# Fitting a nanobody to PylS

This site on the archaeal PylS protein mixes nonpolar side chains with acidic residues and polar backbone groups, spread mostly over loops and helices. A binder faces the problem of covering the greasy patches without depriving polar groups of their hydrogen-bonding partners.

Target sequence: MSDLVSSNEKEIAGMLRSPSRHQLAALEEDLAAALIARGFIEVKTPAFVSVASLEKMTITPEHPLYKQVFMIDDKRCLRPMHAMNLYYVMRKLRDHTDGPVKIFEIGSCFRKESHSGSHLEEFTMLNLVELGPEGDATEALKDHIGAVMKVTGLEYTLVREESDVYVETLDVEIDGGEVASGAVGPHVLDNAHDIHEPWSGIGFGLERLLMIMNEKSTVKKTGRSLSYLNGAKIN

Starting nanobody: EVQLVESGGGLVQPGGSLTLSCAASGFTFNGLLRAWYRQAPGKKRELVAYIFYSGLPDYMKSVKGRFTISRDNAKNSVYLQMNSLRAEDTAVYYCAAIDIFKKKAYWGQGTLVTVSS

A model of the two together, with the target as the first chain:
């Protein structure tokens, strides 16, 4: 008890004495720098999205995720993921080049929490996509994952599976738990959008990565909080 | 358990028509993307048409204008009206239900369509 309180108070005092970026913001900055150095273009898309756009991910009123969406009104909601916006931007940028399109976004996503507390209702996702990679799309994705995970310093395992929806899926696991979910296209809807090139994409939850990096037991200590600041309890 | 059952396949002459049906059961919800695929002997399975829960469809170029996909959400069923059939339409036709977010597809066992004089 006294050792935990003393350590917590030392962390707070240290932060007040020597201001720096919030750990989540610092991770975002380091990840963005690493991806920009690899030729990715950073994008910033709206957090307010159309309810109609959810259908692009087959998230219809009867889908389990639909009840987790924060609705603003009949036509708008807070994005539960980056995918719809990034797919749109990727397609539009393809029209301006014959080479690969490499983009990423780091930003808030929103889903209602039901029971487990396994995620925050407002959380930070890094999503990256590459359309038309030179060479094998799966190997290109593995290289990009390597760069992201190098920033974290974490050891990881890649889990690769063939898919009837995509060419394949490629997930990142740490100690048997998933920290990122990725796929290599094309997929069923690409034809409707005149996309025929191979592509890859993957999404990481940053609060979960930071939780593991800092050896915390919950994402509540690493995300946006009124109770914790960089893992130190303030109240 | 999720089950998809196709029906309506058979032998038809070139220029003829067939209607395929696919009934689904065992879903906890019926909002998935519904699609028809086909597989000719020695070929890979290929997409034919799909339809969103909203009723918005799309088609591969080779069948556009000849095939019409529709769905009845109350019956959890999907249909493929195939008109102006050609020999190259000969294949086993499979219906599918697809969750893009979960990266999961469910498949029927298929129904054979043969277009031959």
């Amino acid at each position: 008890m006294s050792d935990l309180v003393s350590s917590n108070e030392k962390e707070i005092a240290g932060m007040l004495r020597s201001p720096s970026r919030h750990q989540l913001a610092a991770l975002e900055e380091d990840l963005a720098a690493a991806l920009i150095a690899r030729g990715f273009i950073e994008v910033k898309t709206p957090a307010f999205v159309s309810v109609a756009s959810l259908e692009k991910m087959t998230i219809t009123p009867e889908h389990p995720l639909y009840k987790q969406v924060f609705m603003i009104d009949d036509k708008r909601c807070l994005r539960p993921m980056h995918a719809m916006n990034l797919y749109y931007v990727m397609r539009k940028l393809r029209d301006h080049t014959d080479g690969p399109v490499k983009i990423f976004e780091i930003g808030s996503c929103f889903r209602k929490e039901s029971h487990s507390g396994s995620h925050l209702e407002e959380f930070t996702m890094l999503n990256l996509v590459e359309l038309g990679p030179e060479g094998d799309a799966t190997e290109a994705l593995k290289d990009h994952i390597g760069a992201v995970m190098k920033v974290t310093g974490l050891e990881y395992t890649l889990v690769r599976e063939e898919s009837d929806v995509y060419v394949e899926t490629l997930d990142v696991e740490i100690d048997g738990g998933e920290v990122a979910s990725g796929a290599v296209g094309p997929h069923v809807l690409d034809n409707a959008h005149d996309i025929h090139e191979p592509w890859s994409g993957i999404g990481f939850g940053l609060e979960r990565l930071l939780m593991i990096m800092n050896e915390k037991s919950t994402v509540k200590k690493t995300g946006r909080s009124l109770s914790y600041l960089n893992g130190a309890k303030i109240n | 358990e999720v089950q998809l059952v196709e029906s309506g396949g058979g032998l038809v002459q070139p220029g003829g028509s067939l209607t395929l049906s696919c009934a689904a059961s065992g879903f906890t919800f019926n909002g998935l993307l519904r699609a028809w695929y086909r597989q000719a002997p020695g070929k890979k399975r290929e997409l034919v048409a799909y339809i969103f829960y909203s009723g918005l469809p799309d088609y591969m170029k080779s069948v556009k204008g000849r095939f019409t996909i529709s769905r009845d959400n109350a019956k959890n069923s999907v249909y493929l009206q195939m008109n102006s059939l050609r020999a190259e339409d000969t294949a086993v036709y499979y219906c599918a239900a697809i969750d893009i977010f979960k990266k999961k597809a469910y498949w029927g066992q298929g129904t054979l369509v043969t277009v031959s004089s």

All structures and binding outcomes here are computed predictions, and none has been measured. Numbering is sequential along each chain and follows no antibody scheme. At each step, a script makes substitutions in the binding loops (CDRs) of the best design so far.

## CDR3 and the neighboring loops

The starting nanobody has no reliably modelled pose, so its CDR3 residue Ile100 has no assignable partners. Is Ile100Val worth making?

Probably not, since binding is predicted to fall. The pose remains uncertain, leaving no contacts to explain the loss, and the starting design stays.

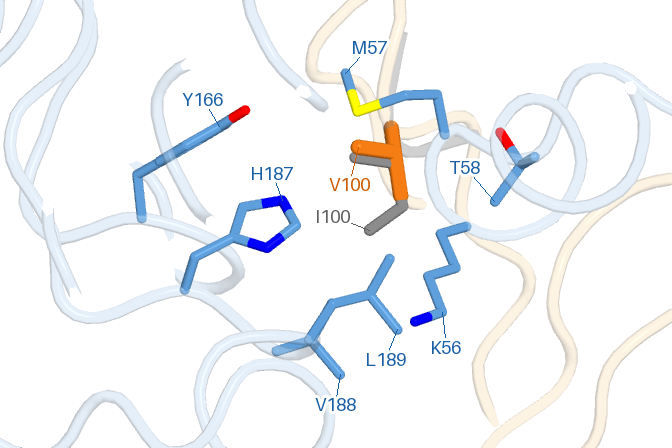
Ile100Val, with the old side chain in gray, the new one in orange and target residues, including Thr58, His187 and Leu189, in blue. In every panel, a dashed line is a polar contact in that particular model; the text counts only contacts that most of the models share.

Binder Lys103, also in CDR3, likewise has no defined contacts. Does Lys103Glu weaken or strengthen the association?

It greatly strengthens the predicted association and is carried forward. The nanobody now has a well-defined pose, with Glu103 against target Val165 and Tyr166. The site may disfavor lysine's positive charge or its length, though this packing alone does not explain so large a gain.

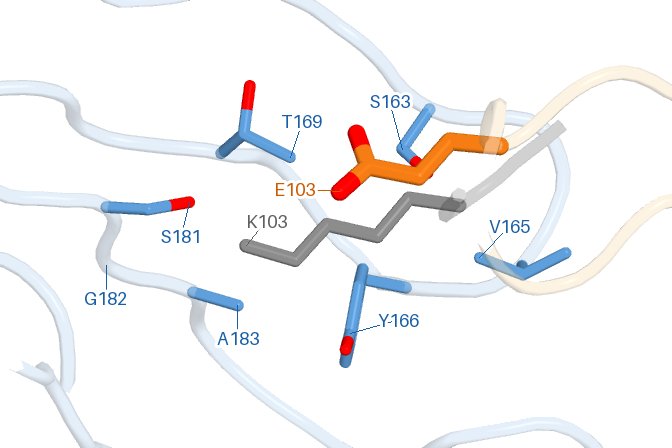
Lys103Glu with target Ser163, Val165, Tyr166 and Thr169.

In CDR1, Phe29 rests on target Glu62, His63 and Pro64, and Gly31 grazes target Thr60 and Glu62. In CDR3, Ile98 brushes target Val165 and Val188. Is Phe29Ile/Gly31Asp/Ile98Leu a poorer binder than the best design so far?

Yes, it is predicted to be far poorer. No dependable pose remains. An aspartate near target Glu62 could be repelled, but its effect cannot be separated from the others.

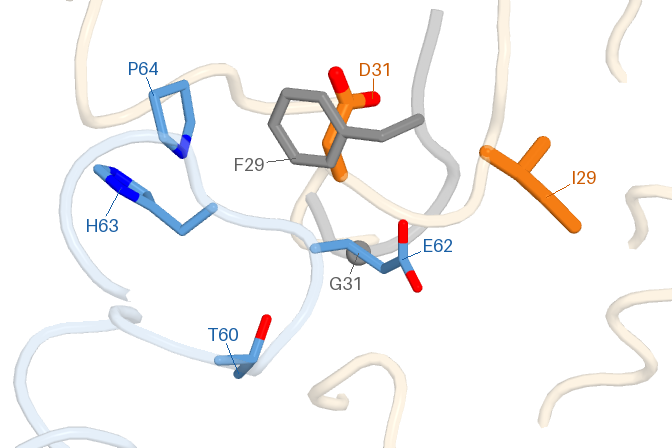
Gly31Asp and Phe29Ile with target Thr60, Glu62, His63 and Pro64.

Binder Phe29 and, faintly, Asp99 both touch target His63, while binder Ile100 lies against target Thr58, His187 and Leu189. Is Phe29Arg/Asp99Asn/Ile100Asn bad news for binding?

Yes, predicted binding suffers badly. The nanobody can no longer be placed with confidence, plausibly because polar side chains replace nonpolar ones at packing positions.

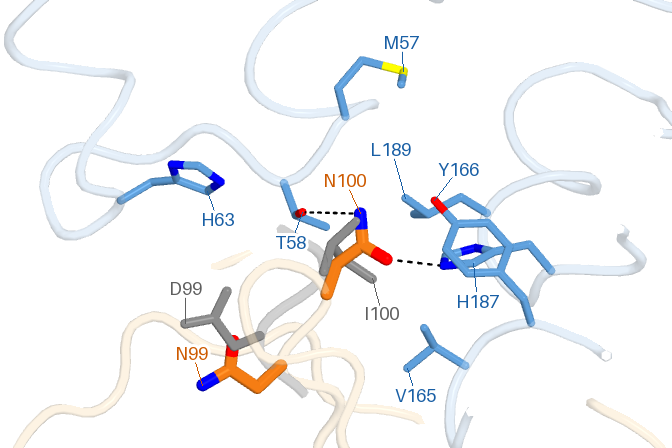
Ile100Asn and Asp99Asn with target Thr58, His63, His187 and Leu189.

In CDR2, Tyr50 leans on target Val188 and Leu189 and hydrogen-bonds to the backbone of target Ala192. Binder Asp99 and Ile100 sit as before. Is Tyr50Met/Asp99Leu/Ile100Pro worthwhile?

Probably not, as a large loss of binding is predicted. The pose is again unresolved. Proline may distort CDR3 by restricting its backbone, although either accompanying substitution could contribute.

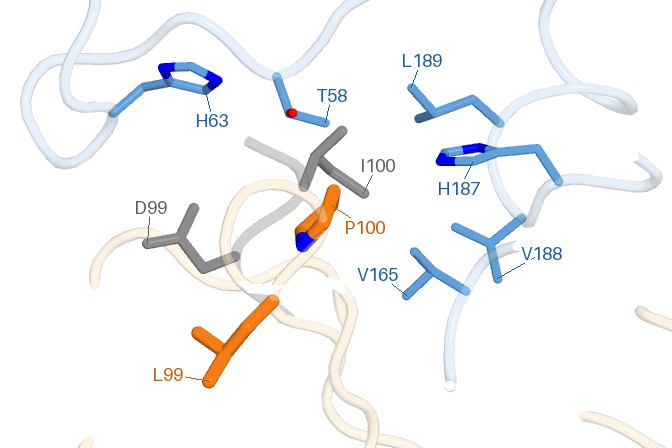
Ile100Pro and Asp99Leu with target Thr58, His63, His187 and Leu189.

Binder Phe101 sits among target Ile59, His63, Leu65 and Met81, while binder Tyr50 and Ile100 both meet target Leu189. Does Tyr50Phe/Ile100Val/Phe101Trp weaken or strengthen the association?

It strengthens it in the model and becomes the best design so far. Trp101 keeps the old partners, adds packing against target Met57, and hydrogen-bonds to that residue's backbone and to target Thr58. Val100 retains isoleucine's partners, and Phe50 trades the hydrogen bond to target Ala192 for packing.

Tryptophan's larger ring and NH donor offer a likely explanation, but no variant isolates them. Ile100Val, unfavorable alone in the starting design, is at least tolerated in this company.

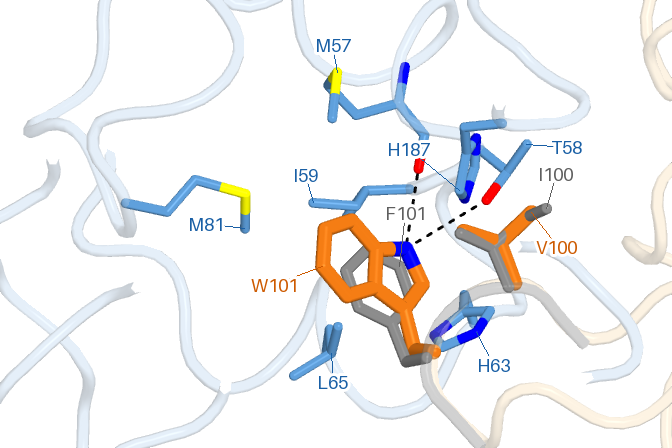
Phe101Trp and Ile100Val with target Met57, Thr58, Ile59, His63, Leu65, Met81 and His187.

## CDR1, CDR2 and the target's helices

Binder Asn30 just reaches target Glu62. Binder Asp58 hydrogen-bonds to target Asn191 and lies against it and Ala192, while binder Ala105 meets target Asp164 through packing and a backbone hydrogen bond. Is Asn30Ser/Asp58Val/Ala105Ile a poorer binder?

No, it is predicted to be about equivalent, and it is not adopted. Val58 keeps the packing without the hydrogen bond, and Ile105 preserves alanine's contacts. New hydrogen bonds from binder Ser30 to target Glu62 and from binder Glu103 to target Ser163 may offset losses here and elsewhere.

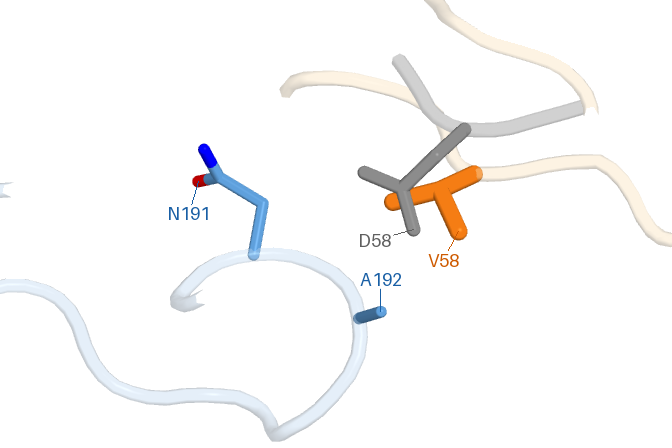
Asp58Val with target Asn191 and Ala192.

Binder Phe29 covers target Glu62 through Pro64, binder Phe50 meets target Val188, Leu189 and Ala192, and binder Tyr53 skims target Thr60. Is Phe29Trp/Phe50Leu/Tyr53Trp bad news?

No, the prediction is roughly neutral, so the best design so far stands. Trp29 has no lasting contact and Leu50 only grazes target Val188, but Trp53 settles against target Thr60. That gain may balance the losses, or the lost contacts may matter little.

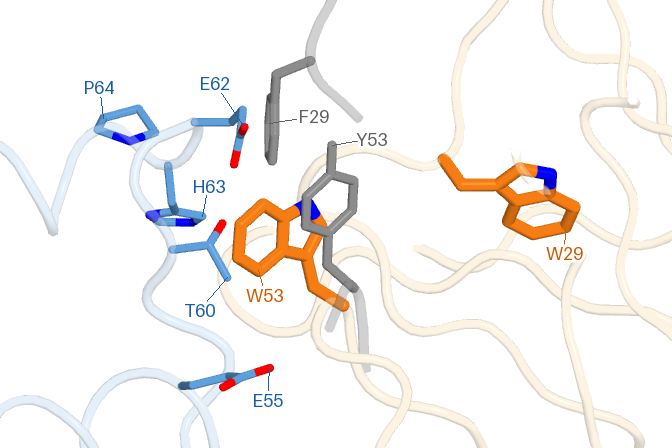
Tyr53Trp and Phe29Trp with target Thr60, Glu62, His63 and Pro64.

Binder Phe52 spans target Glu55, Lys56, Thr58, Leu189 and Ala192. Binder Asn30 and Asp58 still face target Glu62 and Asn191, respectively. Is Asn30Ser/Phe52Leu/Asp58Val worth making?

Probably not, because predicted binding falls steeply. Leu52 makes only glancing contact with target Glu55 and Lys56. The other two substitutions appeared in a neutral variant, so suspicion falls on Phe52Leu: leucine seems unable to bridge the two stretches of target that the ring joins.

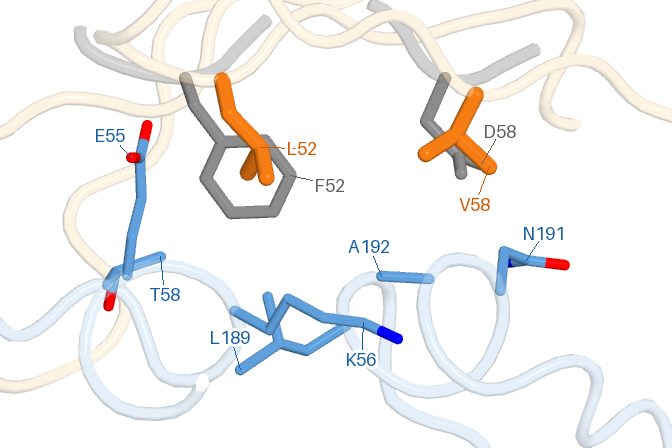
Phe52Leu and Asp58Val with target Glu55, Lys56, Thr58, Leu189, Asn191 and Ala192.

## Contacts across the three loops

Binder Gly31 brushes target Thr60, and binder Val100 meets target Thr58, His187 and Leu189. Binder Trp101 fills its pocket and hydrogen-bonds to target Met57 and Thr58. Does Gly31Asn/Val100Ile/Trp101Phe weaken or strengthen the association?

It sharply weakens the modelled association. Ile100 keeps valine's partners, but Phe101 touches only target His63 and its ring has no NH to donate. This supports a role for tryptophan, without clearing the other substitutions.

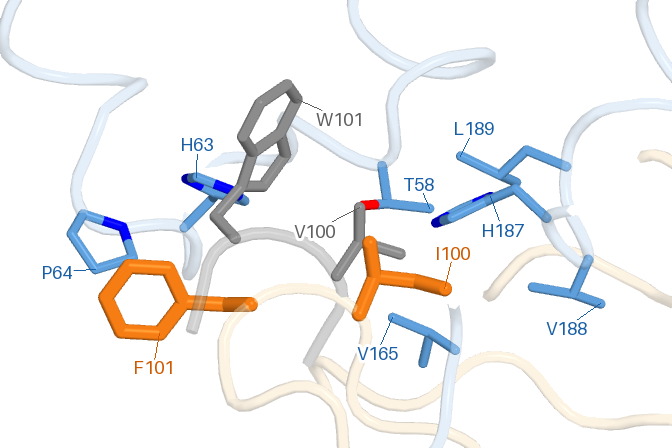
Trp101Phe and Val100Ile with target Thr58, His63, His187 and Leu189.

Binder Phe50 lies on target Val188, Leu189 and Ala192, with binder Asn30 near target Glu62 and binder Ala105 on target Asp164. Is Asn30Ser/Phe50Tyr/Ala105Ile a poorer binder than the best design so far?

Yes, it is expected to be much poorer. Tyr50 hydrogen-bonds to the backbone of target Ala192 but leaves Val188 and Leu189. Since Ser30 and Ile105 were tolerated earlier, the added hydroxyl is the likelier cause, perhaps costing more in packing and lost water contacts than its bond repays.

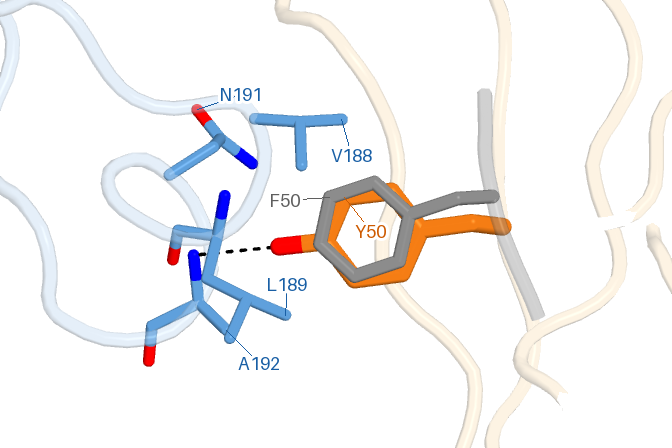
Phe50Tyr with target Val188, Leu189, Asn191 and Ala192.

Binder Lys104 lightly touches target Asp164 and Val165. Binder Phe29 and Trp101 share target His63, with the tryptophan also reaching target Ile59, Leu65 and Met81. Is Phe29Ile/Trp101Glu/Lys104Tyr bad news?

Yes, computed binding suffers severely. No credible pose survives. A carboxylate in tryptophan's largely nonpolar pocket is a likely cause, though it is not tested alone.

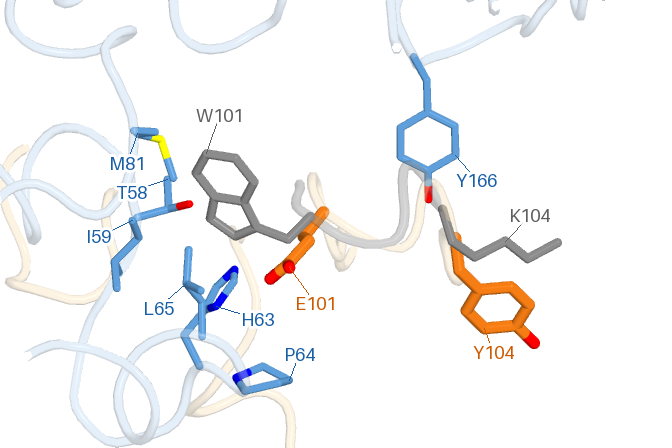
Trp101Glu and Lys104Tyr with target Ile59, His63, Leu65, Met81 and Tyr166.

Binder Leu33 contacts target Thr58, Val188 and Leu189. Binder Phe52 also bridges target Thr58 and Leu189, and binder Glu103 rests on target Val165 and Tyr166. Is Leu33Gln/Phe52His/Glu103Lys worthwhile?

Probably not, with a large fall in binding predicted. The pose becomes uncertain. Restoring Lys103 undoes the earlier gain and might suffice, while the more polar Gln33 and His52 may add to the damage.

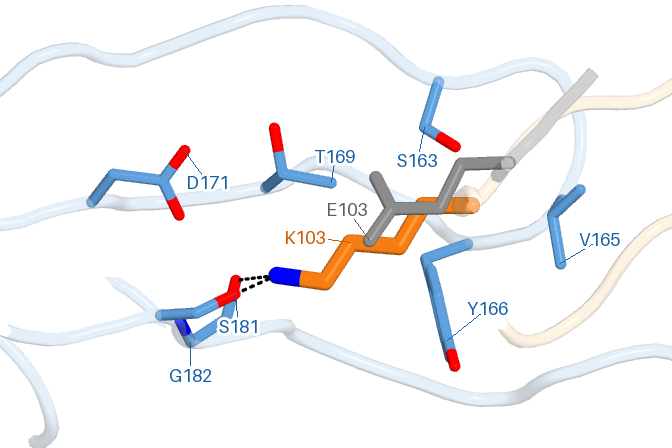
Glu103Lys with target Ser163, Val165, Tyr166 and Asp171.

## CDR2 and the patch around target Ala192

Binder Ser54 hydrogen-bonds to target Glu55, binder Phe50 covers target Val188, Leu189 and Ala192, and binder Ala105 holds target Asp164. Does Phe50Tyr/Ser54Gly/Ala105Thr weaken or strengthen the association?

It is predicted to weaken it greatly. Tyr50 again retreats to target Ala192, Gly54 bonds to target Glu55 through its backbone, and Thr105 loses the backbone hydrogen bond to target Asp164. The lost contacts and glycine's flexibility could each play a part.

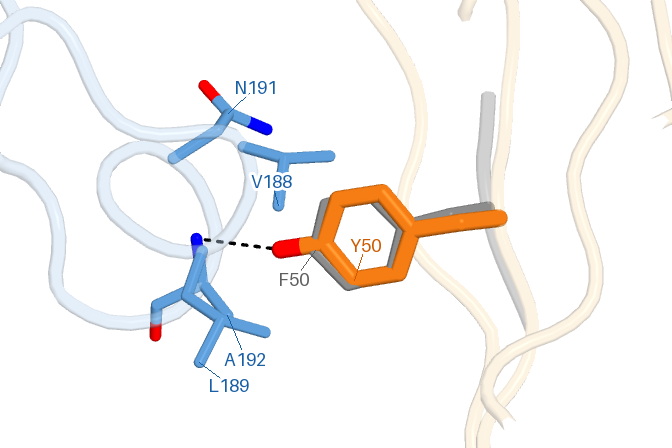
Phe50Tyr with target Val188, Leu189, Asn191 and Ala192.

Binder Phe50 and Asp58 share target Ala192, the aspartate also bonds to target Asn191, and binder Ala105 meets target Asp164. Is Phe50Tyr/Asp58Val/Ala105Ile a poorer binder?

Yes, the model makes it poorer. Tyr50 hydrogen-bonds to the target backbone at Val188, Leu189 and Ala192, yet binder Leu33 loses target Thr58 and Val188. Each return to Tyr50 has accompanied a loss, suggesting that its hydrogen bonds do not make up for disturbed packing.

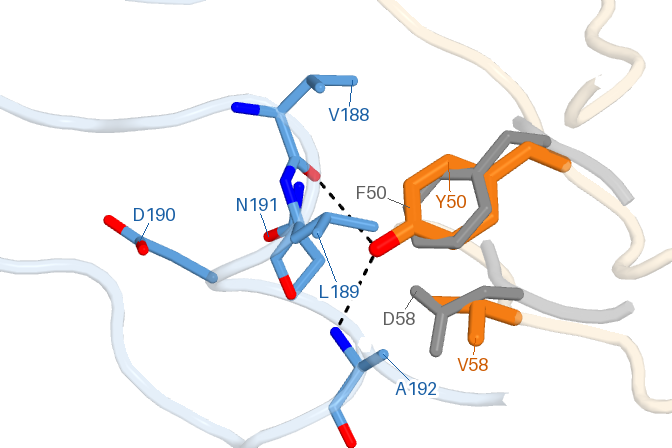
Phe50Tyr and Asp58Val with target Val188 through Ala192.

Binder Gly31 and Tyr53 each only graze target Thr60, while binder Asp58 lies on target Asn191 and Ala192 and hydrogen-bonds to the former. Is Gly31Ile/Tyr53Pro/Asp58Val bad news for binding?

No, predicted binding rises, and these substitutions are kept. Ile31 lies against target Glu62 and His63, Pro53 meets target Thr58, and Val58 retains aspartate's packing. Binder Lys104 gains a salt bridge to target Asp164, while binder Phe29 leaves target His63 and Pro64. Val58 also occurs in neutral and poorer variants, so Ile31 and Pro53 are the likelier contributors, though neither is isolated.

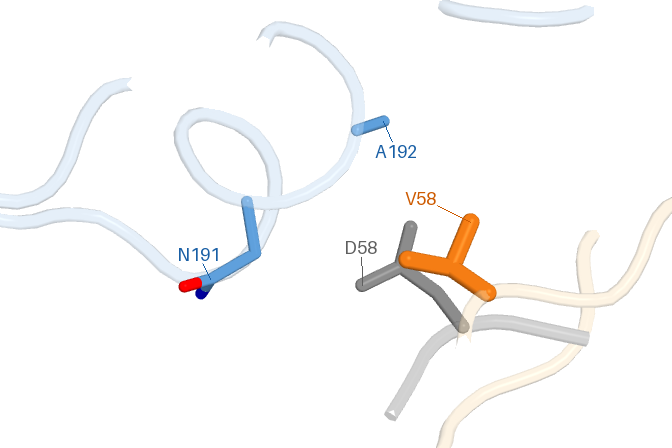
Asp58Val with target Asn191 and Ala192.

## The whole interface

The best design overall carries Gly31Ile/Tyr50Phe/Tyr53Pro/Asp58Val/Ile100Val/Phe101Trp/Lys103Glu. It has a confidently modelled interface and is predicted to bind far better than the start.

Final sequence: EVQLVESGGGLVQPGGSLTLSCAASGFTFNILLRAWYRQAPGKKRELVAFIFPSGLPVYMKSVKGRFTISRDNAKNSVYLQMNSLRAEDTAVYYCAAIDVWKEKAYWGQGTLVTVSS

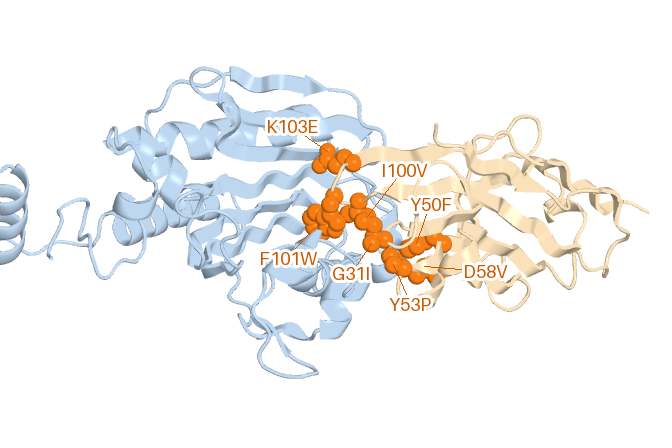
The final complex, with the target in pale blue, the binder in pale orange and side chains that differ from the start as orange spheres.

In CDR3, the predictions favor glutamate over lysine at position 103, against target Val165 and Tyr166, the only gain traced to a single substitution. Grouped substitutions point to tryptophan at 101, which combines nonpolar packing with hydrogen bonds to target Met57 and Thr58. They also favor a branched nonpolar residue at 100 and a backbone at 105 that can bond to target Asp164.

In CDR1 and CDR2, the predictions favor nonpolar coverage: Phe52 and Leu33 bridging target Thr58 and Leu189, phenylalanine over tyrosine at 50, and Ile31 and Pro53 together with Val58. They argue against polar or charged replacements at binder positions 33, 52, 100 and 101, against shrinking Phe52 or Trp101, and against gaining a hydrogen bond at the expense of central packing.